Shaping a nanobody against acyl carrier protein

One serine stands out on bacterial acyl carrier protein: set in an Asp-Ser-Leu motif, it anchors the arm that carries growing fatty acids. This protein is our target, and our binder is a nanobody. All structures and outcomes here are computed rather than measured, so real binding may differ.

The target: MFDRVSAIISKQLDIDKGTITPESRLIEDLKADSLDVVELIMDLEQEFGIEIPDDELPKIRTVGDIVGYINNK

The starting nanobody: QVQLQESGGGLVQAGESLRLSCAASGGRIIFAIMGWFRQAPGKEREFVASIDLLTGDTYAMDFVKGRFTISRDNSKNTLYLQMNSLKPEDTAVYYCAAARSNRLELRPEEVDYWGQGTQVTVSS

Predicted complex (target, then binder):
């Protein structure tokens, strides 16, 4: 799961997949802005066939948060 | 489609306060920015204030800074504008706006969804 998520993030943000860890923060570490995060979430929802609730979106801060949410579905 | 509905407008005296609400409905709401614009008679629609829905960062134009506070209640999917120390020049139709944008200071062309507007009238 982490590898698939990391590949999508690497493509969307144009960063080296090898630098991504579960602790990587989307905004602070990977330098995404809020629009990048919104677009990434939409792509992840489409790829994994999920819908992340609106009240959960502000709680997603790290790559691990994304992977954890997908795994619990 | 996402629908935005404003409420809370009305007639008040200068120096009084109003709280505007914007309820979002009609679908999944994935926007980075929500905010408020206003339009006085004979003038163009102007940006007032915004909030980043993921970070909680806010921005307000200088002409309302310190008087208006924007906030959001995620559990109710509602955007608020607390307007204090109202002046006659604040008289306008206030519009809720939602945008996929990478900046807090929105331009009208960046807005994906508009509300229908609520009238605020401040008398001297």

Residues are numbered sequentially along each chain, with no antibody scheme. Mutations are always in the binder, and each mutant is compared with the working design, the best so far. The starting nanobody has no reliably predicted binding position.

Q: Binder R28 and A32 in CDR1 and L53 in CDR2 have no dependable contacts. If we make R28L+A32Y+L53F, do we lose predicted affinity?

A: Yes, it falls, and we keep the starting design. The mutant also lacks a reliable position, so there are no contacts to explain the drop.

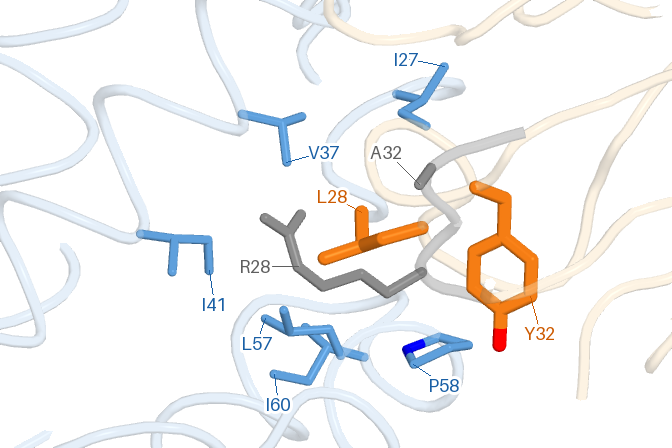
R28L+A32Y near target I27, V37, I41 and L57, with old side chains gray, new ones orange and target residues blue. Throughout, dashed lines are the polar contacts of just the one model drawn; a bond that most other predictions lack is treated as absent in the text.

Q: Binder R28 and I30 in CDR1 and L54 in CDR2 have no established partners. In which direction does R28Q+I30L+L54W push predicted binding?

A: Upward, and this becomes the working design, now with a defined interface. Binder Q28 hydrogen-bonds to target E45 and the backbone of target I52, and rests against target E51 and L57. Binder L30 packs against target V38, I41, M42 and L57, while binder W54 covers target S34, V37, V38 and I41. Leucine and tryptophan probably bury this greasy helical surface while glutamine satisfies its polar rim, though the three share the credit.

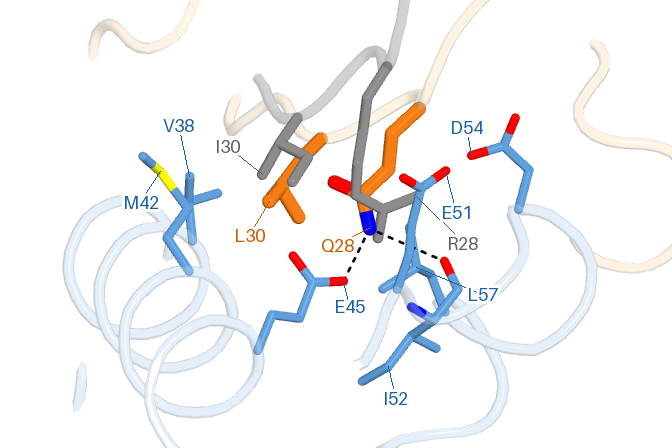
R28Q+I30L with target V38, M42, E45, I52 and L57.

Q: Binder D52 in CDR2 hydrogen-bonds to target S34, the motif serine, and binder R100 in CDR3 grazes target L35, V38 and M42. After D52N+R100N, does the modelled binder hold on more or less avidly?

A: Far less avidly, it seems, and the docking becomes uncertain. Neutral asparagine may be a weaker partner for the serine hydroxyl than aspartate, and it lacks arginine's reach. Either loss could be responsible.

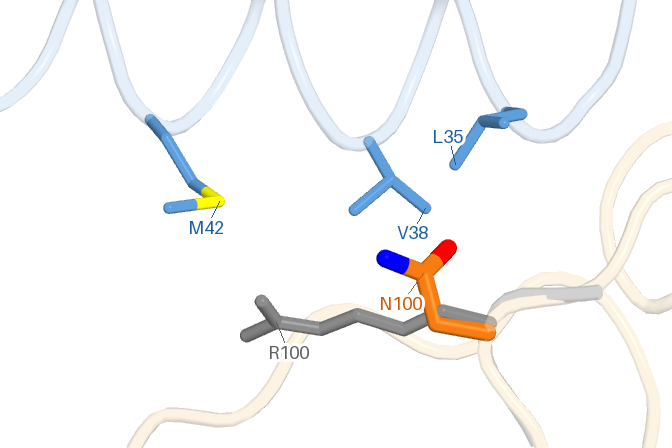
R100N with target L35, V38 and M42.

Q: Binder G27 in CDR1 brushes target D54, and binder L30 lies on target V38, I41, M42 and L57. If we make G27D+L30V, do we lose predicted affinity?

A: Yes, a great deal, along with any reliable placement. Valine may be too short to fill the hydrophobic patch, and the new aspartate could be repelled by the acidic target.

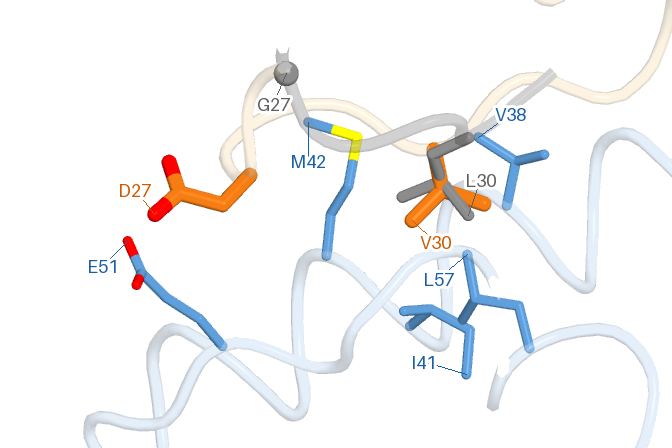
G27D+L30V with target V38, I41, M42 and L57.

Q: Binder I29 in CDR1 leans on target D54 and hydrogen-bonds to it through its backbone, next to binder L30 on the hydrophobic patch. In which direction does I29G+L30F push predicted binding?

A: Sharply downward, with no settled interface. Glycine keeps the backbone atoms but may loosen the loop, and phenylalanine's rigid ring may not fit where leucine does.

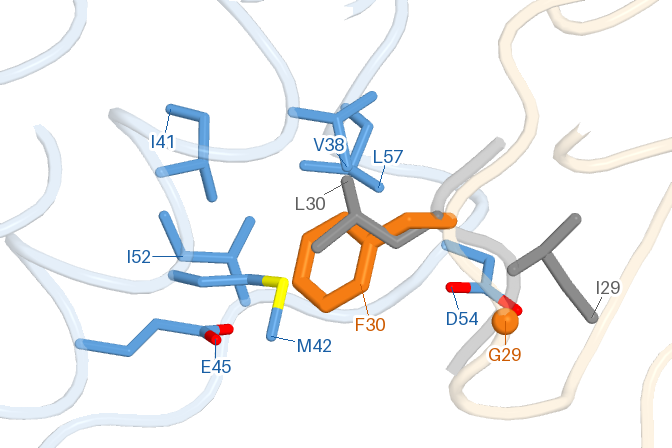
I29G+L30F with target V38, I41, M42, D54 and L57.

Q: Binder I29 contacts target D54, while binder S101 in CDR3 has no steady partner. After I29L+S101T, does the modelled binder hold on more or less avidly?

A: More avidly, it seems, and both mutations join the working design. Binder L29 keeps the same contacts with target D54, and binder T101 still has no steady ones. Elsewhere, binder W54 now reaches target L57. The binder may be seated a little differently, but we cannot say which mutation is responsible.

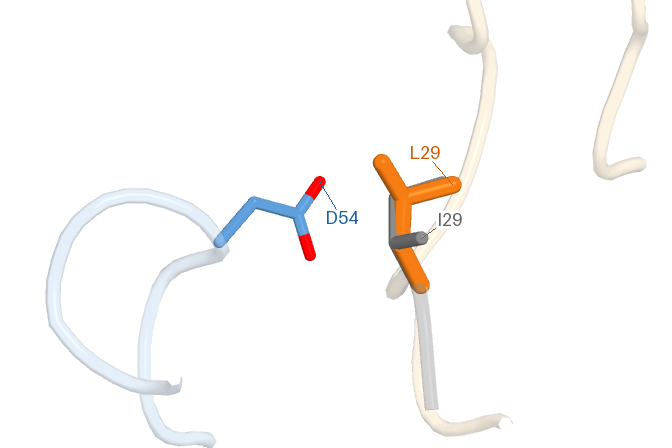
I29L with target D54.

Q: Binder F31 in CDR1 only skims target V38, and binder E110 in CDR3 makes no lasting contact. If we make F31V+E110D, do we lose predicted affinity?

A: No, we gain it, and carry both forward. Binder V31 still skims target V38, binder D110 has no steady partner, and binder N102 loses a hydrogen bond to target D33. The contacts do not explain the gain, but the aromatic ring appears dispensable.

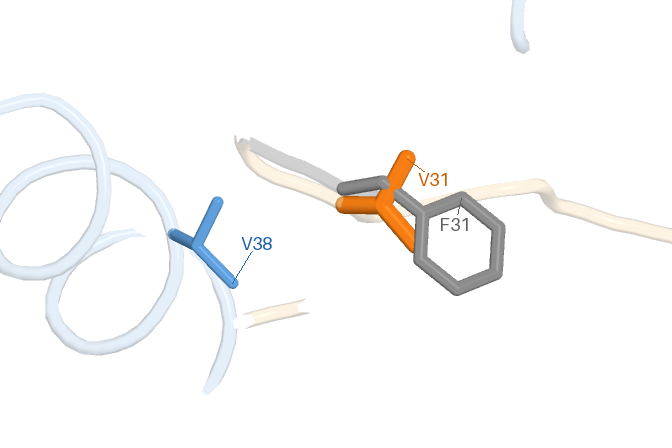
F31V with target V38.

Q: Binder D52 hydrogen-bonds to target S34, and binder N102 in CDR3 rests on target L35. In which direction does D52T+N102I push predicted binding?

A: Steeply downward, leaving the binder without a dependable position. Isoleucine looks a natural neighbour for a leucine, so suspicion falls on threonine, which lacks aspartate's charge and reach. The pair does not prove it.

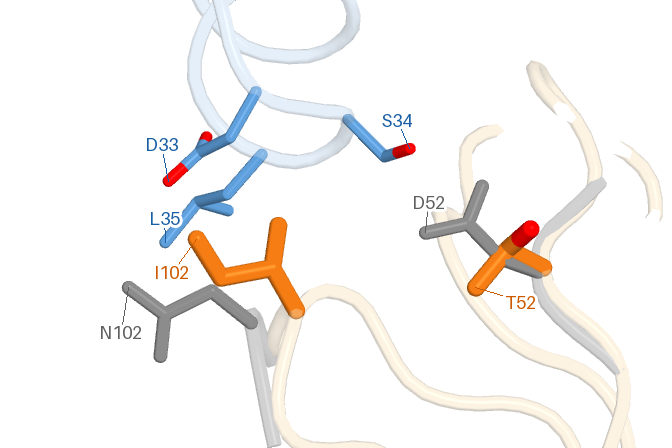
D52T+N102I with target D33, S34 and L35.

Q: Binder Q28 hydrogen-bonds to target E45 and the target I52 backbone, and binder D52 to target S34. After Q28P+D52L, does the modelled binder hold on more or less avidly?

A: Much less avidly, it seems, and no clear complex emerges. Neither new side chain can hydrogen-bond, so two likely anchors go at once. Proline may also distort CDR1.

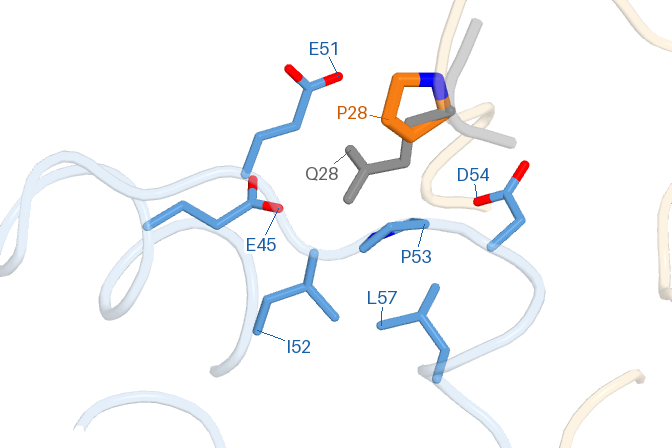
Q28P with target E45, E51 and I52.

Q: Binder L30 sits on the hydrophobic patch, binder T55 in CDR2 packs against target I27, and binder T101 now just reaches target L35. If we make L30F+T55Y+T101F, do we lose predicted affinity?

A: Yes, heavily, and the placement is no longer trustworthy. Three aromatic rings may crowd the interface. A hydrophobic surface still demands the matching shape.

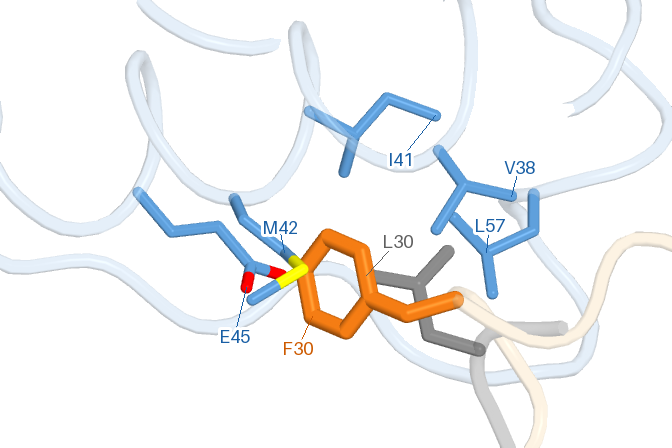
L30F with target V38, I41, M42 and L57.

Q: Binder L29 makes a backbone hydrogen bond to target D54, binder L30 lies on the patch, and binder A32 touches target S34. In which direction does L29I+L30F+A32G push predicted binding?

A: Far downward, with no firm docking. An earlier working design docks with isoleucine at binder position 29, so the other two mutations are likelier culprits. Phenylalanine again accompanies a loss, while glycine removes alanine's methyl contact.

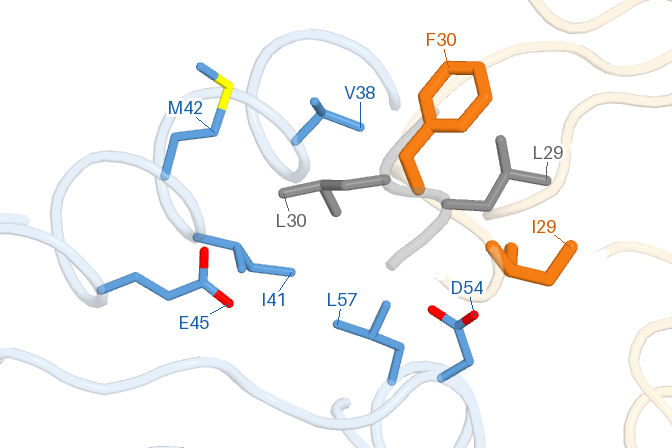
L29I+L30F with target V38, I41, M42, D54 and L57.

Q: Binder A32 packs against target S34, and binder D52 hydrogen-bonds to the same serine. After A32H+D52T, does the modelled binder hold on more or less avidly?

A: Far less avidly, it seems, and the interface is unresolved. Histidine may be too bulky for alanine's place, and threonine probably cannot reproduce the carboxylate's hydrogen bond.

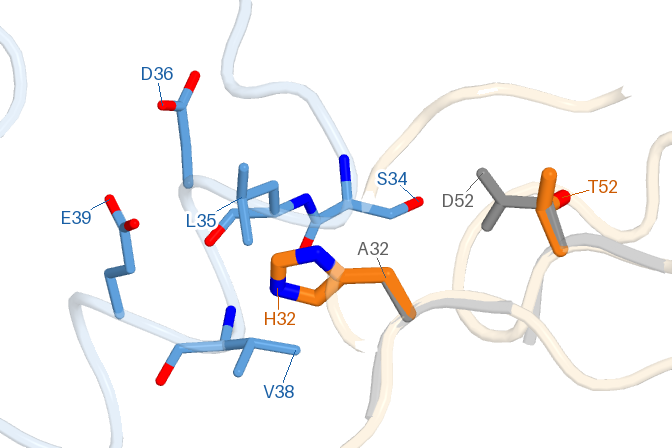
A32H+D52T with target S34, L35 and V38.

Q: The backbone of binder L29 bonds to target D54, and binder V31 lightly touches target V38. If we make L29K+V31L, do we lose predicted affinity?

A: Yes, it falls a long way, and the binder's position becomes doubtful. Lysine near an aspartate sounds attractive, but the existing bond uses the backbone, and the hydrophobic side chain may help shape the loop. Size alone hardly explains a problem at binder position 31, where the larger phenylalanine permits docking.

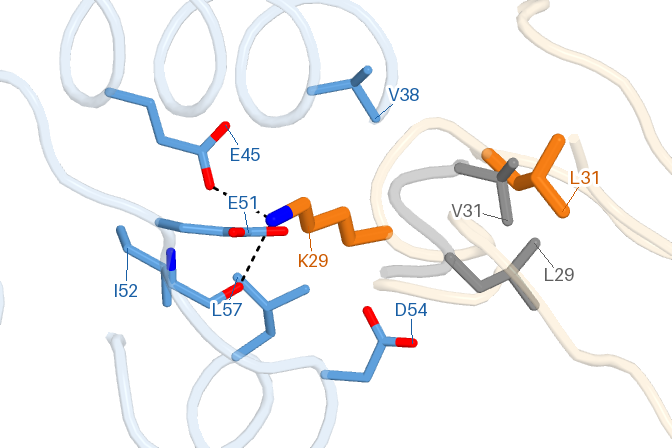
L29K+V31L with target V38, E51 and D54.

Q: Binder G27 brushes target D54, binder A32 meets target S34, and binder T55 meets target I27. In which direction does G27N+A32N+T55F push predicted binding?

A: Strongly downward, without a convincing complex. All three residues grow, so crowding is plausible. Replacing glycine may also restrict the shapes CDR1 can take.

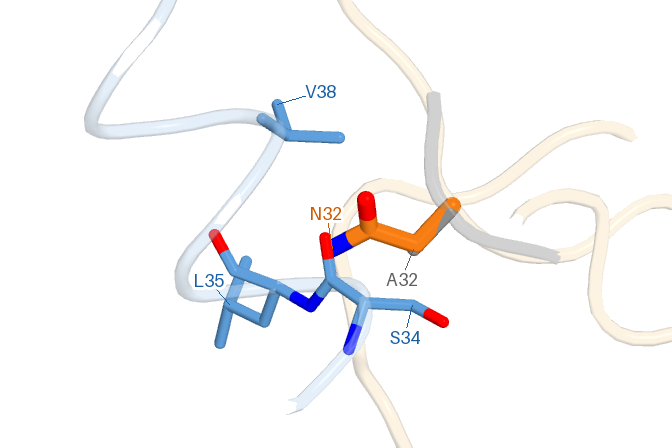
A32N with target S34, L35 and V38.

Q: Binder G27 lies by target D54, binder Q28 bonds to target E45 and I52, and binder D52 bonds to target S34. After G27Y+Q28V+D52F, does the modelled binder hold on more or less avidly?

A: Much less avidly, it seems, with no reliable orientation. Valine and phenylalanine cannot supply the side-chain hydrogen bonds, which may matter more than any added hydrophobic surface.

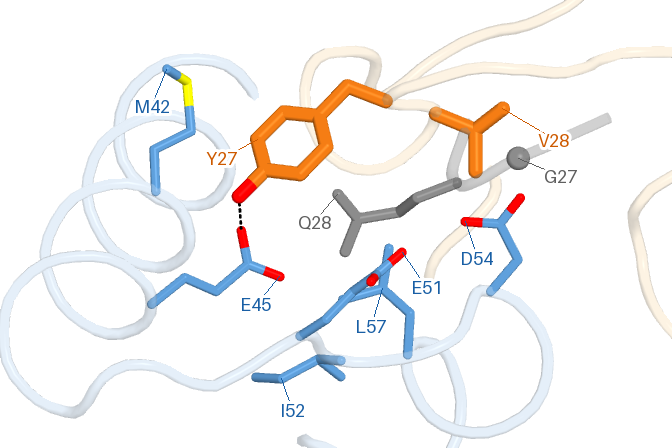
G27Y+Q28V with target E45, E51, I52 and D54.

Q: Binder Q28 and L29 hydrogen-bond to the rim formed by target E45, I52 and D54, while binder T55 rests on target I27. If we make Q28N+L29Y+T55L, do we lose predicted affinity?

A: Yes, by a wide margin, and the docking is uncertain. Asparagine keeps the amide but is one carbon shorter, perhaps too short to bridge both of glutamine's partners. The two bulkier replacements could also be to blame.

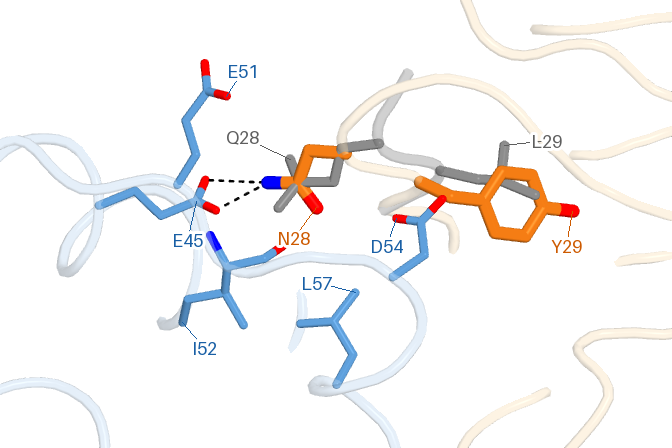
Q28N+L29Y with target E45, I52 and D54.

Q: Neither binder L53 in CDR2 nor binder D112 in CDR3 touches the target steadily. In which direction does L53V+D112L push predicted binding?

A: Upward, and both enter the working design. Neither new residue makes steady contact, so the interface offers no direct explanation. Removing a negative charge might help against an acidic target, or the loops might settle more favorably.

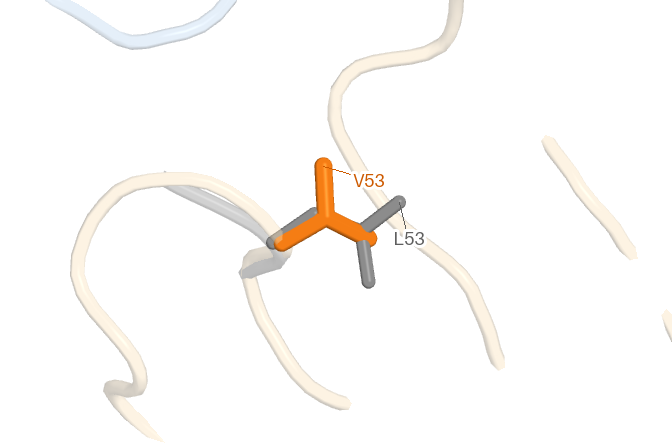
L53V, with no target residue close enough to be drawn.

Q: Binder A32 and D52 both meet target S34, by packing and by a hydrogen bond respectively. After A32T+D52H, does the modelled binder hold on more or less avidly?

A: Far less avidly, it seems, and no dependable interface remains. Both replacements can hydrogen-bond, but both are larger and the negative charge is gone. The serine seems to need a particular geometry as well as polarity.

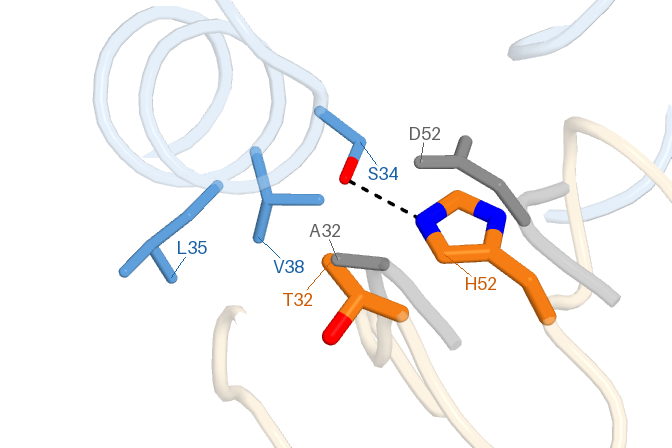
A32T+D52H with target S34, L35 and V38.

Q: Binder L29 bonds to target D54, binder L30 packs against target V38, I41 and L57, and binder D52 bonds to target S34. If we make L29R+L30D+D52V, do we lose predicted affinity?

A: Yes, severely, and the binder cannot be placed with confidence. Aspartate would put a charge on the hydrophobic patch, and valine offers the serine no side-chain hydrogen bond. Whatever arginine might gain from nearby acids evidently does not compensate.

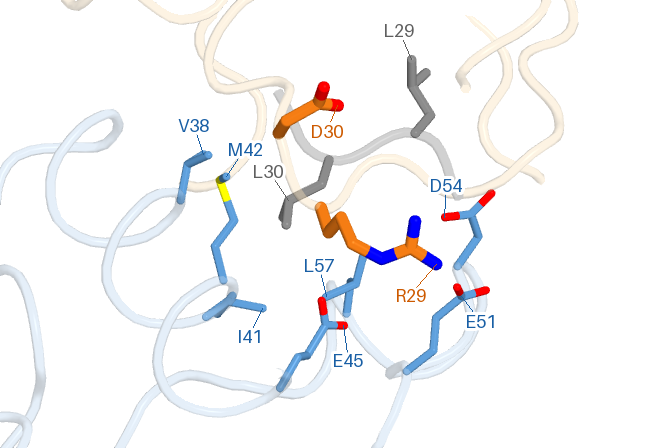
L29R+L30D with target V38, I41, D54 and L57.

The best design overall is the one reached with L53V+D112L. It carries R28Q+I29L+I30L+F31V+L53V+L54W+S101T+E110D+D112L, has a confidently modelled interface, and is predicted to bind far better than the start.

Its sequence: QVQLQESGGGLVQAGESLRLSCAASGGQLLVAIMGWFRQAPGKEREFVASIDVWTGDTYAMDFVKGRFTISRDNSKNTLYLQMNSLKPEDTAVYYCAAARTNRLELRPEDVLYWGQGTQVTVSS

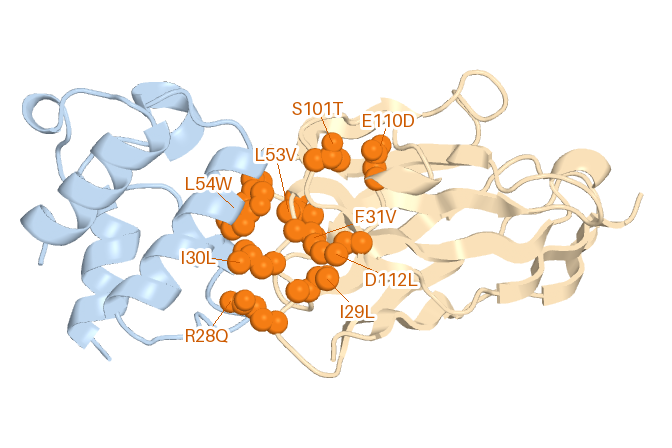
The final complex, with the target pale blue, the binder pale orange and side chains that differ from the start as orange spheres.

So what does this target want? The predictions favor hydrophobic side chains on target V37, V38, I41 and L57, supplied by leucine at binder position 30 and tryptophan at 54. At the polar rim, they favor binder Q28 bonding to target E45 and the target I52 backbone, and leucine at binder position 29, its backbone bonding to target D54. At target S34, they favor a small alanine at binder position 32 and the carboxylate of binder D52.

Around that core, binder T55 meets target I27, binder R100 meets target V38 and M42, and binder N102 meets target L35. The framework helps too, with binder N74 resting on target P58 and binder N77 hydrogen-bonding to target D54.

The predictions argue against replacing binder D52, Q28 or A32, against a shorter, aromatic or charged residue at binder position 30, and against extra bulk at binder positions 27 and 55. Every mutant combines several mutations, so these preferences are inferences, best supported where the pattern recurs, as it does at binder positions 30, 32 and 52.